# A nanobody at the surface of a DUF2187 protein

The target, a DUF2187 family protein from Neobacillus: MSKVKIQQLAKVGDCITFNRNDRAHEGIVYKVNENSVLVEMSKDSQIYLGYENKNTVVSHMNYTILRNQKVVNE

The starting nanobody: EVQLVESGGGLVQPGGSLRLSCAASGGTGSTPKMGWFRQAPGKEREFVAAIDIISEIAAYADSVKGRFTISADNSKNTAYLQMNSLKPEDTAVYYCAKSRLSGSLDWGQGTLVTVSS

This is the structural model for those sequences.
Amino acid sequence: MSKVKIQQLAKVGDCITFNRNDRAHEGIVYKVNENSVLVEMSKDSQIYLGYENKNTVVSHMNYTILRNQKVVNE
Amino acid sequence: EVQLVESGGGLVQPGGSLRLSCAASGGTGSTPKMGWFRQAPGKEREFVAAIDIISEIAAYADSVKGRFTISADNSKNTAYLQMNSLKPEDTAVYYCAKSRLSGSLDWGQGTLVTVSS
């Protein structure tokens, strides 16, 4: 029997993981759009990807939620 | 090369149901994440639902939550979208998608769903 587990889409403050350039990266969601989230990733990921800042866009298809809202507060 | 074979679209009256299927084959560099987007005429493609076909963790857009159910058969590398309580605003071309390790998506050719009296 299939037991599908439902997870909400990521929310502001959630920590997510996503693949890009054949490597997993982590980021904190700071905006949720219809089809994607905006995330701030680590400095190490920024350097690896060659991006000018730590911001990037991740499709709802391309991430997994690691932690809800914990890294930012408390 | 990943190939996505979609089926199950058609014409249905409001309140009706349809079931879409998407079978994946081939595909170096793929992940187990599959899902659907949809595109109505004159609008941008929008996310509908996704599932990891191994872990069976699923997520939905708010507009379809409670009406659509995504499921998977990992042995067939296939995802299914059960669409209940269909409304005219669900009319769109539904595209199956599969995530890659690169961060990009592979796309099916689309199947038309029309909800009309």

The site spans the target's N-terminal stretch (V4 to L9), a turn around N21, a loop at N35, and H60 to Y63. Initially, the binder's CDR2 runs along the first, CDR3 reaches the turn and N62, and framework aromatics meet N35 and M61. Numbering is sequential along each chain, not an antibody scheme.

Nothing here has been made or assayed; all structures and outcomes are computed. Each variant is compared with the reference, the best design so far, and every change is to the binder.

## The CDR2 backbone and the CDR3 loop

What does M34H+A58I+A59W+G103Y do? It is predicted to diminish binding. In the reference, A58 pairs its backbone with target K5 and Q7, and G103 makes a backbone hydrogen bond to target N62. Larger side chains may crowd these close approaches, but the variant has no reliable placement to inspect.

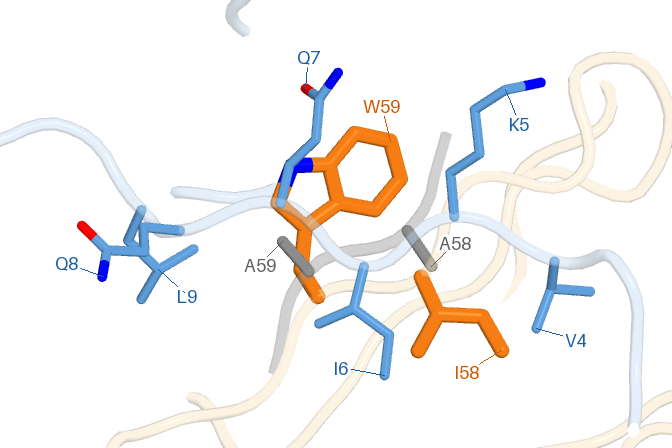
A58I and A59W near target V4 to L9, with old side chains gray, new ones orange and target residues blue. Here and below, any dashes link polar atoms that lie close in one sampled model; some don't hold up in repeat predictions, and the text doesn't count them.

How does I57L+A58R+S99D fare? Predicted binding diminishes. I57 rests against target Q7 and S99 hydrogen-bonds to target N62, but the model cannot settle where the variant sits, so no single change can be blamed.

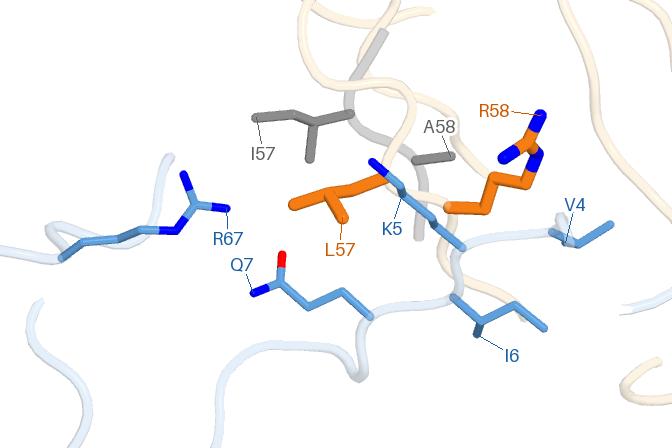
A58R and I57L with target V4 to Q7 and R67.

And I57L+L101H+S102T? This set is predicted to boost binding and becomes the reference. L57 touches target K5 as well as Q7. CDR3 shifts along the target's turn: the backbone bond at 101 moves from D22 to N21, and that at 102 from N21 to R20. Binder K33 and A50 close around target M61, though K33 loses its bond to target Y63. Better nonpolar packing may contribute.

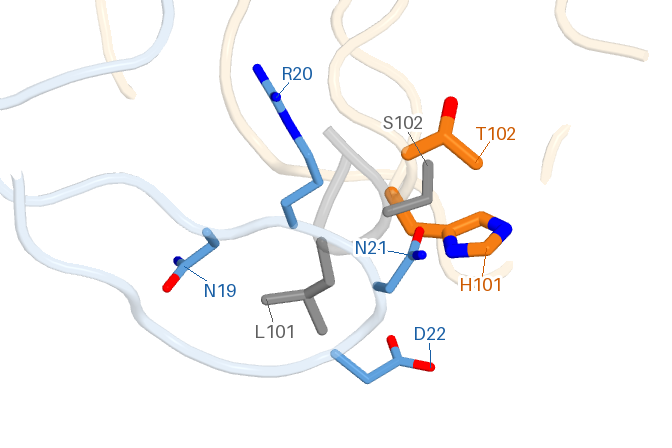
L101H and S102T beside target N19 to D22.

What comes of A59L+H101Q+L105Q? The model predicts diminished binding. L59 gains packing on target Q7, L9 and Y63, and Q105 adds a hydrogen bond to target N62. However, the backbone bond at 101 returns to target D22, and K33 leaves target M61, whose surroundings may matter more than the added contacts.

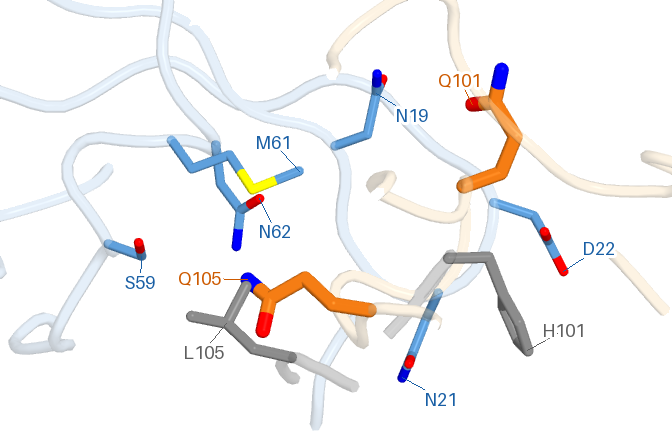
H101Q and L105Q with target N21, D22, M61 and N62.

Where does G29S+M34F+A58R lead? To a predicted boost in binding, and all three are carried forward. R58 keeps alanine's backbone pairing and lays its long side chain against target V4. Nearby, L57 gains target I6 and S55 a backbone bond to target K5. S29 and F34 hardly engage the target, so CDR2 is the likelier source, although A58R also appeared in a losing set.

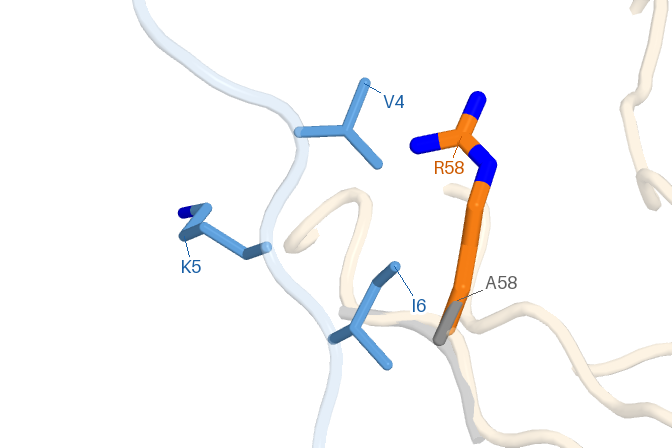
A58R alongside target V4, K5 and I6.

## Around target M61, N62 and V4

What about F34V+E56W+G103D? Binding is predicted to diminish sharply, with no dependable arrangement of the complex. F34 and E56 only graze the target, whereas G103 bonds to target N62. Glycine allows backbone shapes that aspartate disfavors, which is one possible cause.

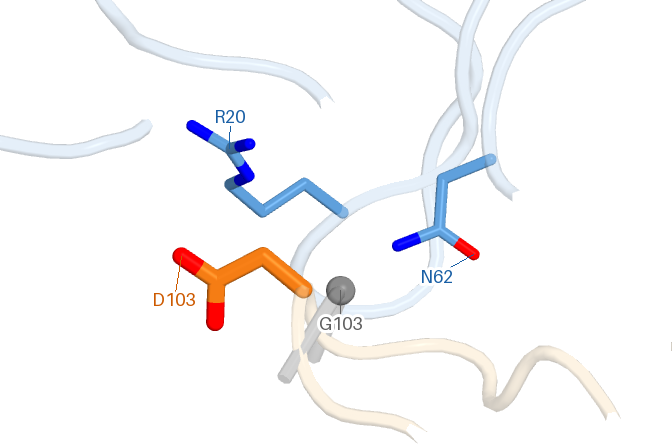
G103D near target R20 and N62.

How does A59F+G103A+L105Y compare? It too is predicted to diminish binding greatly, and its position is uncertain. In the reference, L105 lies against target M61, a natural pairing of nonpolar side chains. Tyrosine may fit poorly there, though the other two changes also add bulk.

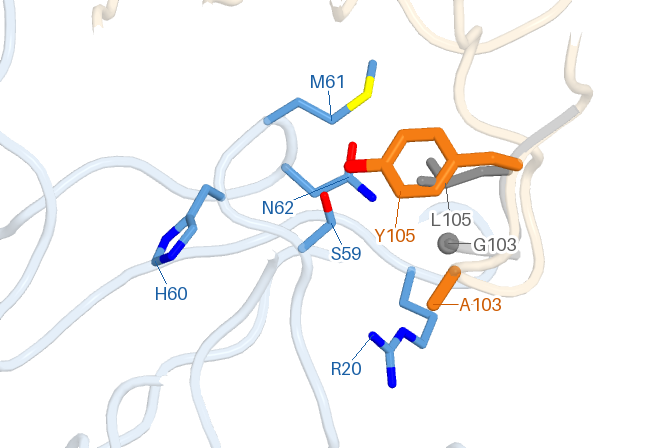
L105Y and G103A, overlaid on the reference pose, with target R20 and S59 to N62.

What happens with L57M+T102S+L105I? These conservative changes bring a large predicted drop in binding. M57 lacks leucine's contact with target I6, and the bonds from S55 to target K5 and S99 to target N62 disappear. S102 pairs with target N21 and I105 touches target M61 and N62, apparently without compensating. Side-chain shape may matter as much as hydrophobicity.

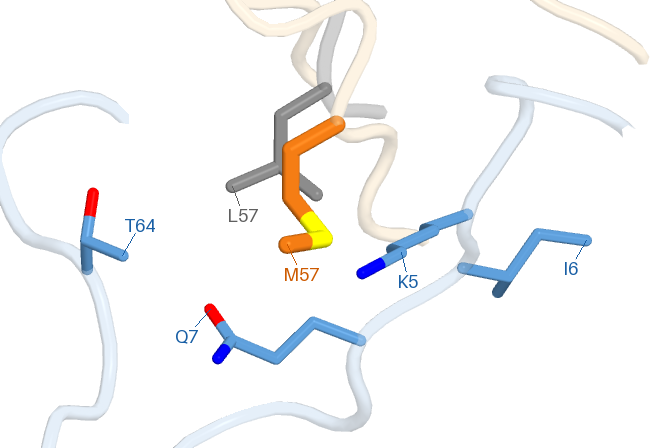
L57M with target K5, I6, Q7 and T64.

What is the effect of R58D+A97Y+K98W+L105S? Predicted binding diminishes steeply, and no clear docking emerges. Short, polar residues replace R58 on target V4 and L105 on target M61, plausibly giving up both nonpolar contacts, while large rings replace residues that only brush that methionine.

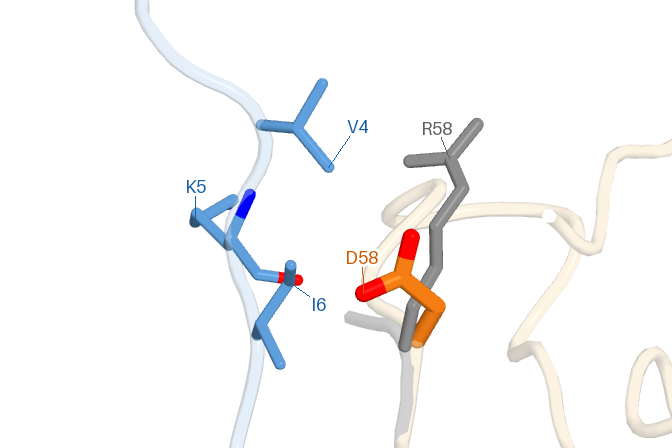
R58D, overlaid on the reference pose, near target V4 to I6.

And R58M+A97Y+K98F+T102R? Again binding is predicted to diminish markedly. Methionine could in principle cover target V4 as arginine does, but there is no trustworthy structure to check. Aromatics at 97 and 98, shared with the previous variant, are possible culprits.

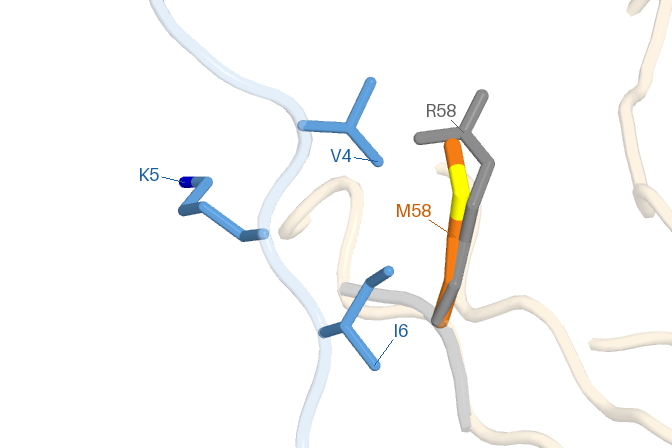
R58M, overlaid on the reference pose, beside target V4 to I6.

## CDR1 and its neighbors in the interface

How does K33R+F34L+G103T turn out? It is predicted to diminish binding. K33 touches target M61 and bonds to the backbone of target N62; R33 spreads hydrogen bonds across target M61, Y63 and T64. Meanwhile T103 trades glycine's bond to target N62 for packing on target V57, a loss that may outweigh arginine's gains.

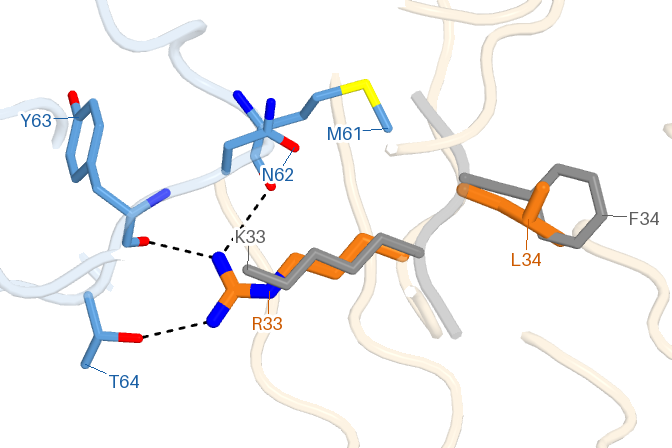
K33R and F34L with target M61 to T64.

What does K33Y+G35S+E56G+L105Y bring? A large predicted loss of binding, with the complex left unresolved. K33, G35 and L105 all border target M61 in the reference, so reshaping them together could spoil the space it occupies.

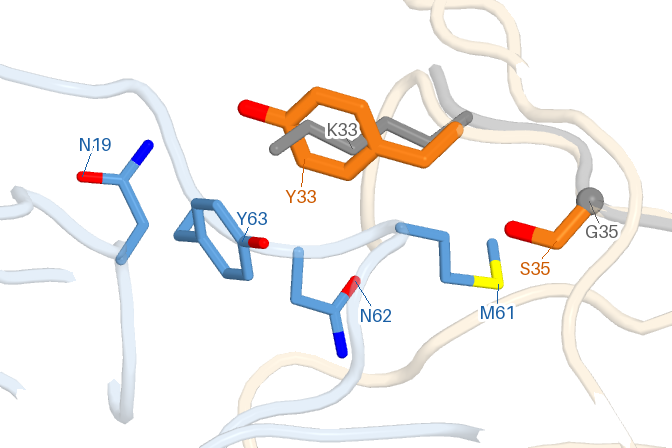
K33Y and G35S, overlaid on the reference pose, with target N19 and M61 to Y63.

What of A50L+R58S+K98R+L105F? These are predicted to diminish binding strongly, and the model finds no convincing fit. A50 and L105 already touch target M61, so larger replacements may collide with it. Serine also has little reach toward target V4.

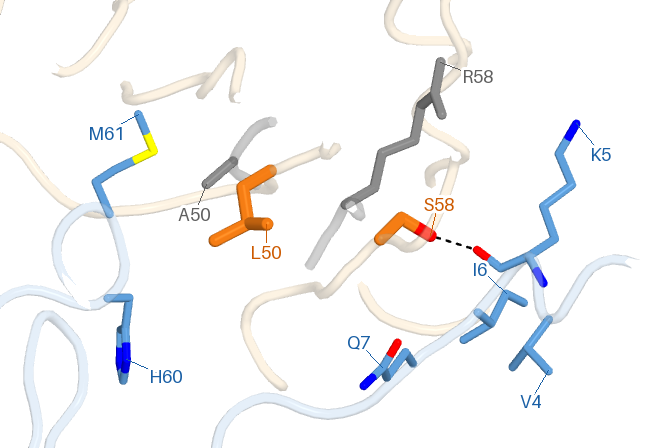
R58S and A50L with target V4 to Q7, H60 and M61.

How does S55Q+H101N+G103N do? Binding is predicted to diminish. N101 keeps the pairing with target N21 and adds bonds to target D22, while N103 bonds to target R20 instead of N62. Position 55 loses target K5, and L57 loses target I6. The new polar contacts may simply replace bonds to water and so gain little.

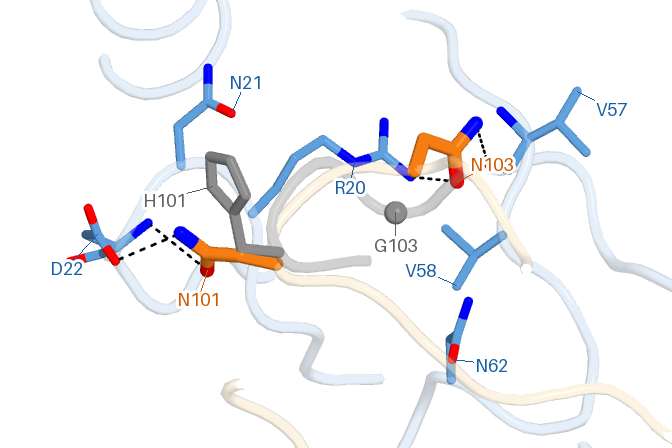
H101N and G103N with target R20 to D22, V57, V58 and N62.

And G35L+G103D+L105E? The prediction is greatly diminished binding, without a credible placement. Leucine adds bulk where G35 skirts target M61, and glutamate puts a charge where L105 meets that methionine. The glycine at target N62 goes too.

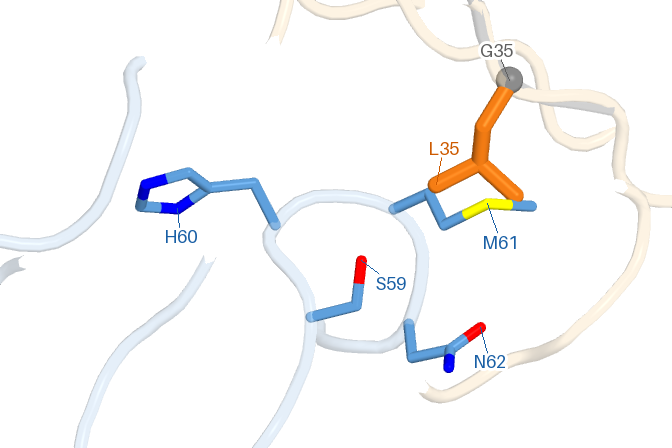
G35L, overlaid on the reference pose, near target S59 to N62.

## The loop edges and the CDR2 contact

What follows from T31G+P32S+S99D+S104D? Binding gets a predicted boost, making this the reference. Positions 31, 32 and 104 have no lasting target contact before or after, and D99 gives up serine's hydrogen bond to target N62. The contacts do not explain the gain. S99D was also in an earlier losing set, so its own effect is unclear.

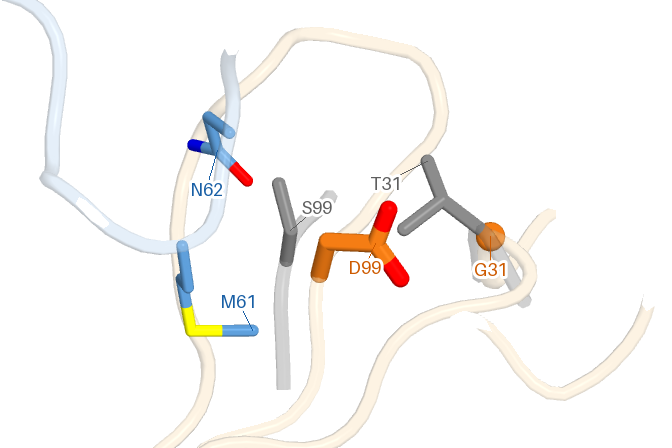
S99D and T31G with target M61 and N62.

Where does G35D+R58I+L105K land? It is predicted to diminish binding substantially, and its geometry is undetermined. Two charges arrive at positions flanking target M61, where burial would be costly, and a short, branched residue replaces the arginine on target V4.

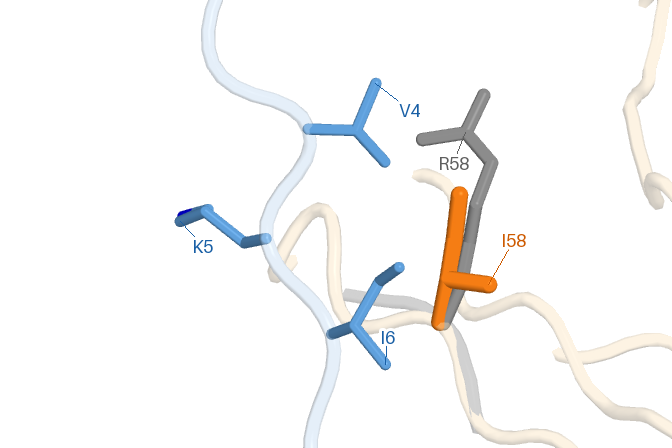
R58I, overlaid on the reference pose, beside target V4 to I6.

What does L57I+R58A+T102S+L105K give? Predicted binding diminishes by a wide margin. I57 retains only target Q7, and A58 keeps its backbone pairing but loses target V4. K105 still touches target M61 and bonds to target N62, and S102 pairs with target N21 and D22, but H101 loses its backbone bond. Thinner CDR2 packing is a plausible contributor.

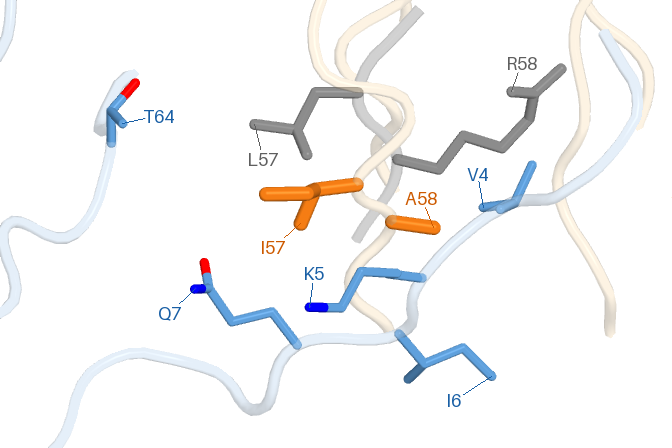
R58A and L57I with target V4 to Q7 and T64.

## What the target asks of a binder

The best design combines I57L+L101H+S102T, G29S+M34F+A58R and T31G+P32S+S99D+S104D. It is predicted to bind far better than the start, with moderate confidence in the modelled interface.

Its sequence: EVQLVESGGGLVQPGGSLRLSCAASGGTSSGSKFGWFRQAPGKEREFVAAIDIISELRAYADSVKGRFTISADNSKNTAYLQMNSLKPEDTAVYYCAKDRHTGDLDWGQGTLVTVSS

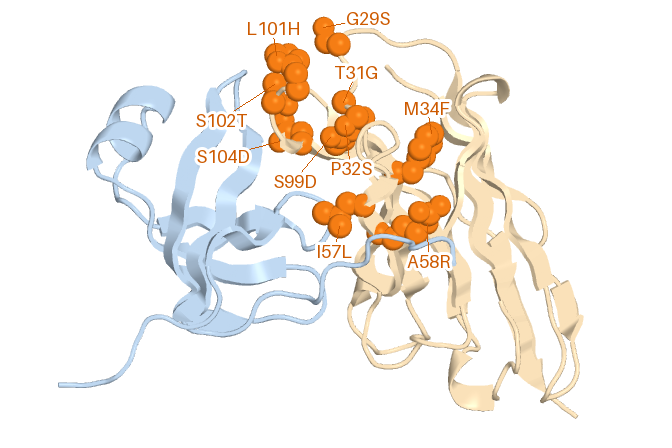
The final complex, with the target pale blue, the binder pale orange and side chains that differ from the start as orange spheres.

The predictions favor a CDR2 that pairs its backbone with target K5 and Q7 and covers the neighboring side chains: leucine at 57 across target K5 to Q7, arginine at 58 on target V4, and Y60 on target I6. Target M61 suits a largely nonpolar pocket, built from binder F37, F47, A50, L105 and the stem of K33. In CDR3, the predictions favor histidine at 101, bonding to target N21 and D22, and glycine at 103, whose backbone meets target N62.

They disfavor added bulk at binder positions 35, 50, 59 and 97, and every variant replacing G103 or L105 fares worse. Extra hydrogen bonds seem a poor trade for disturbing these contacts. Because changes always come in groups, these preferences are inferences from patterns, with no single residue's contribution established.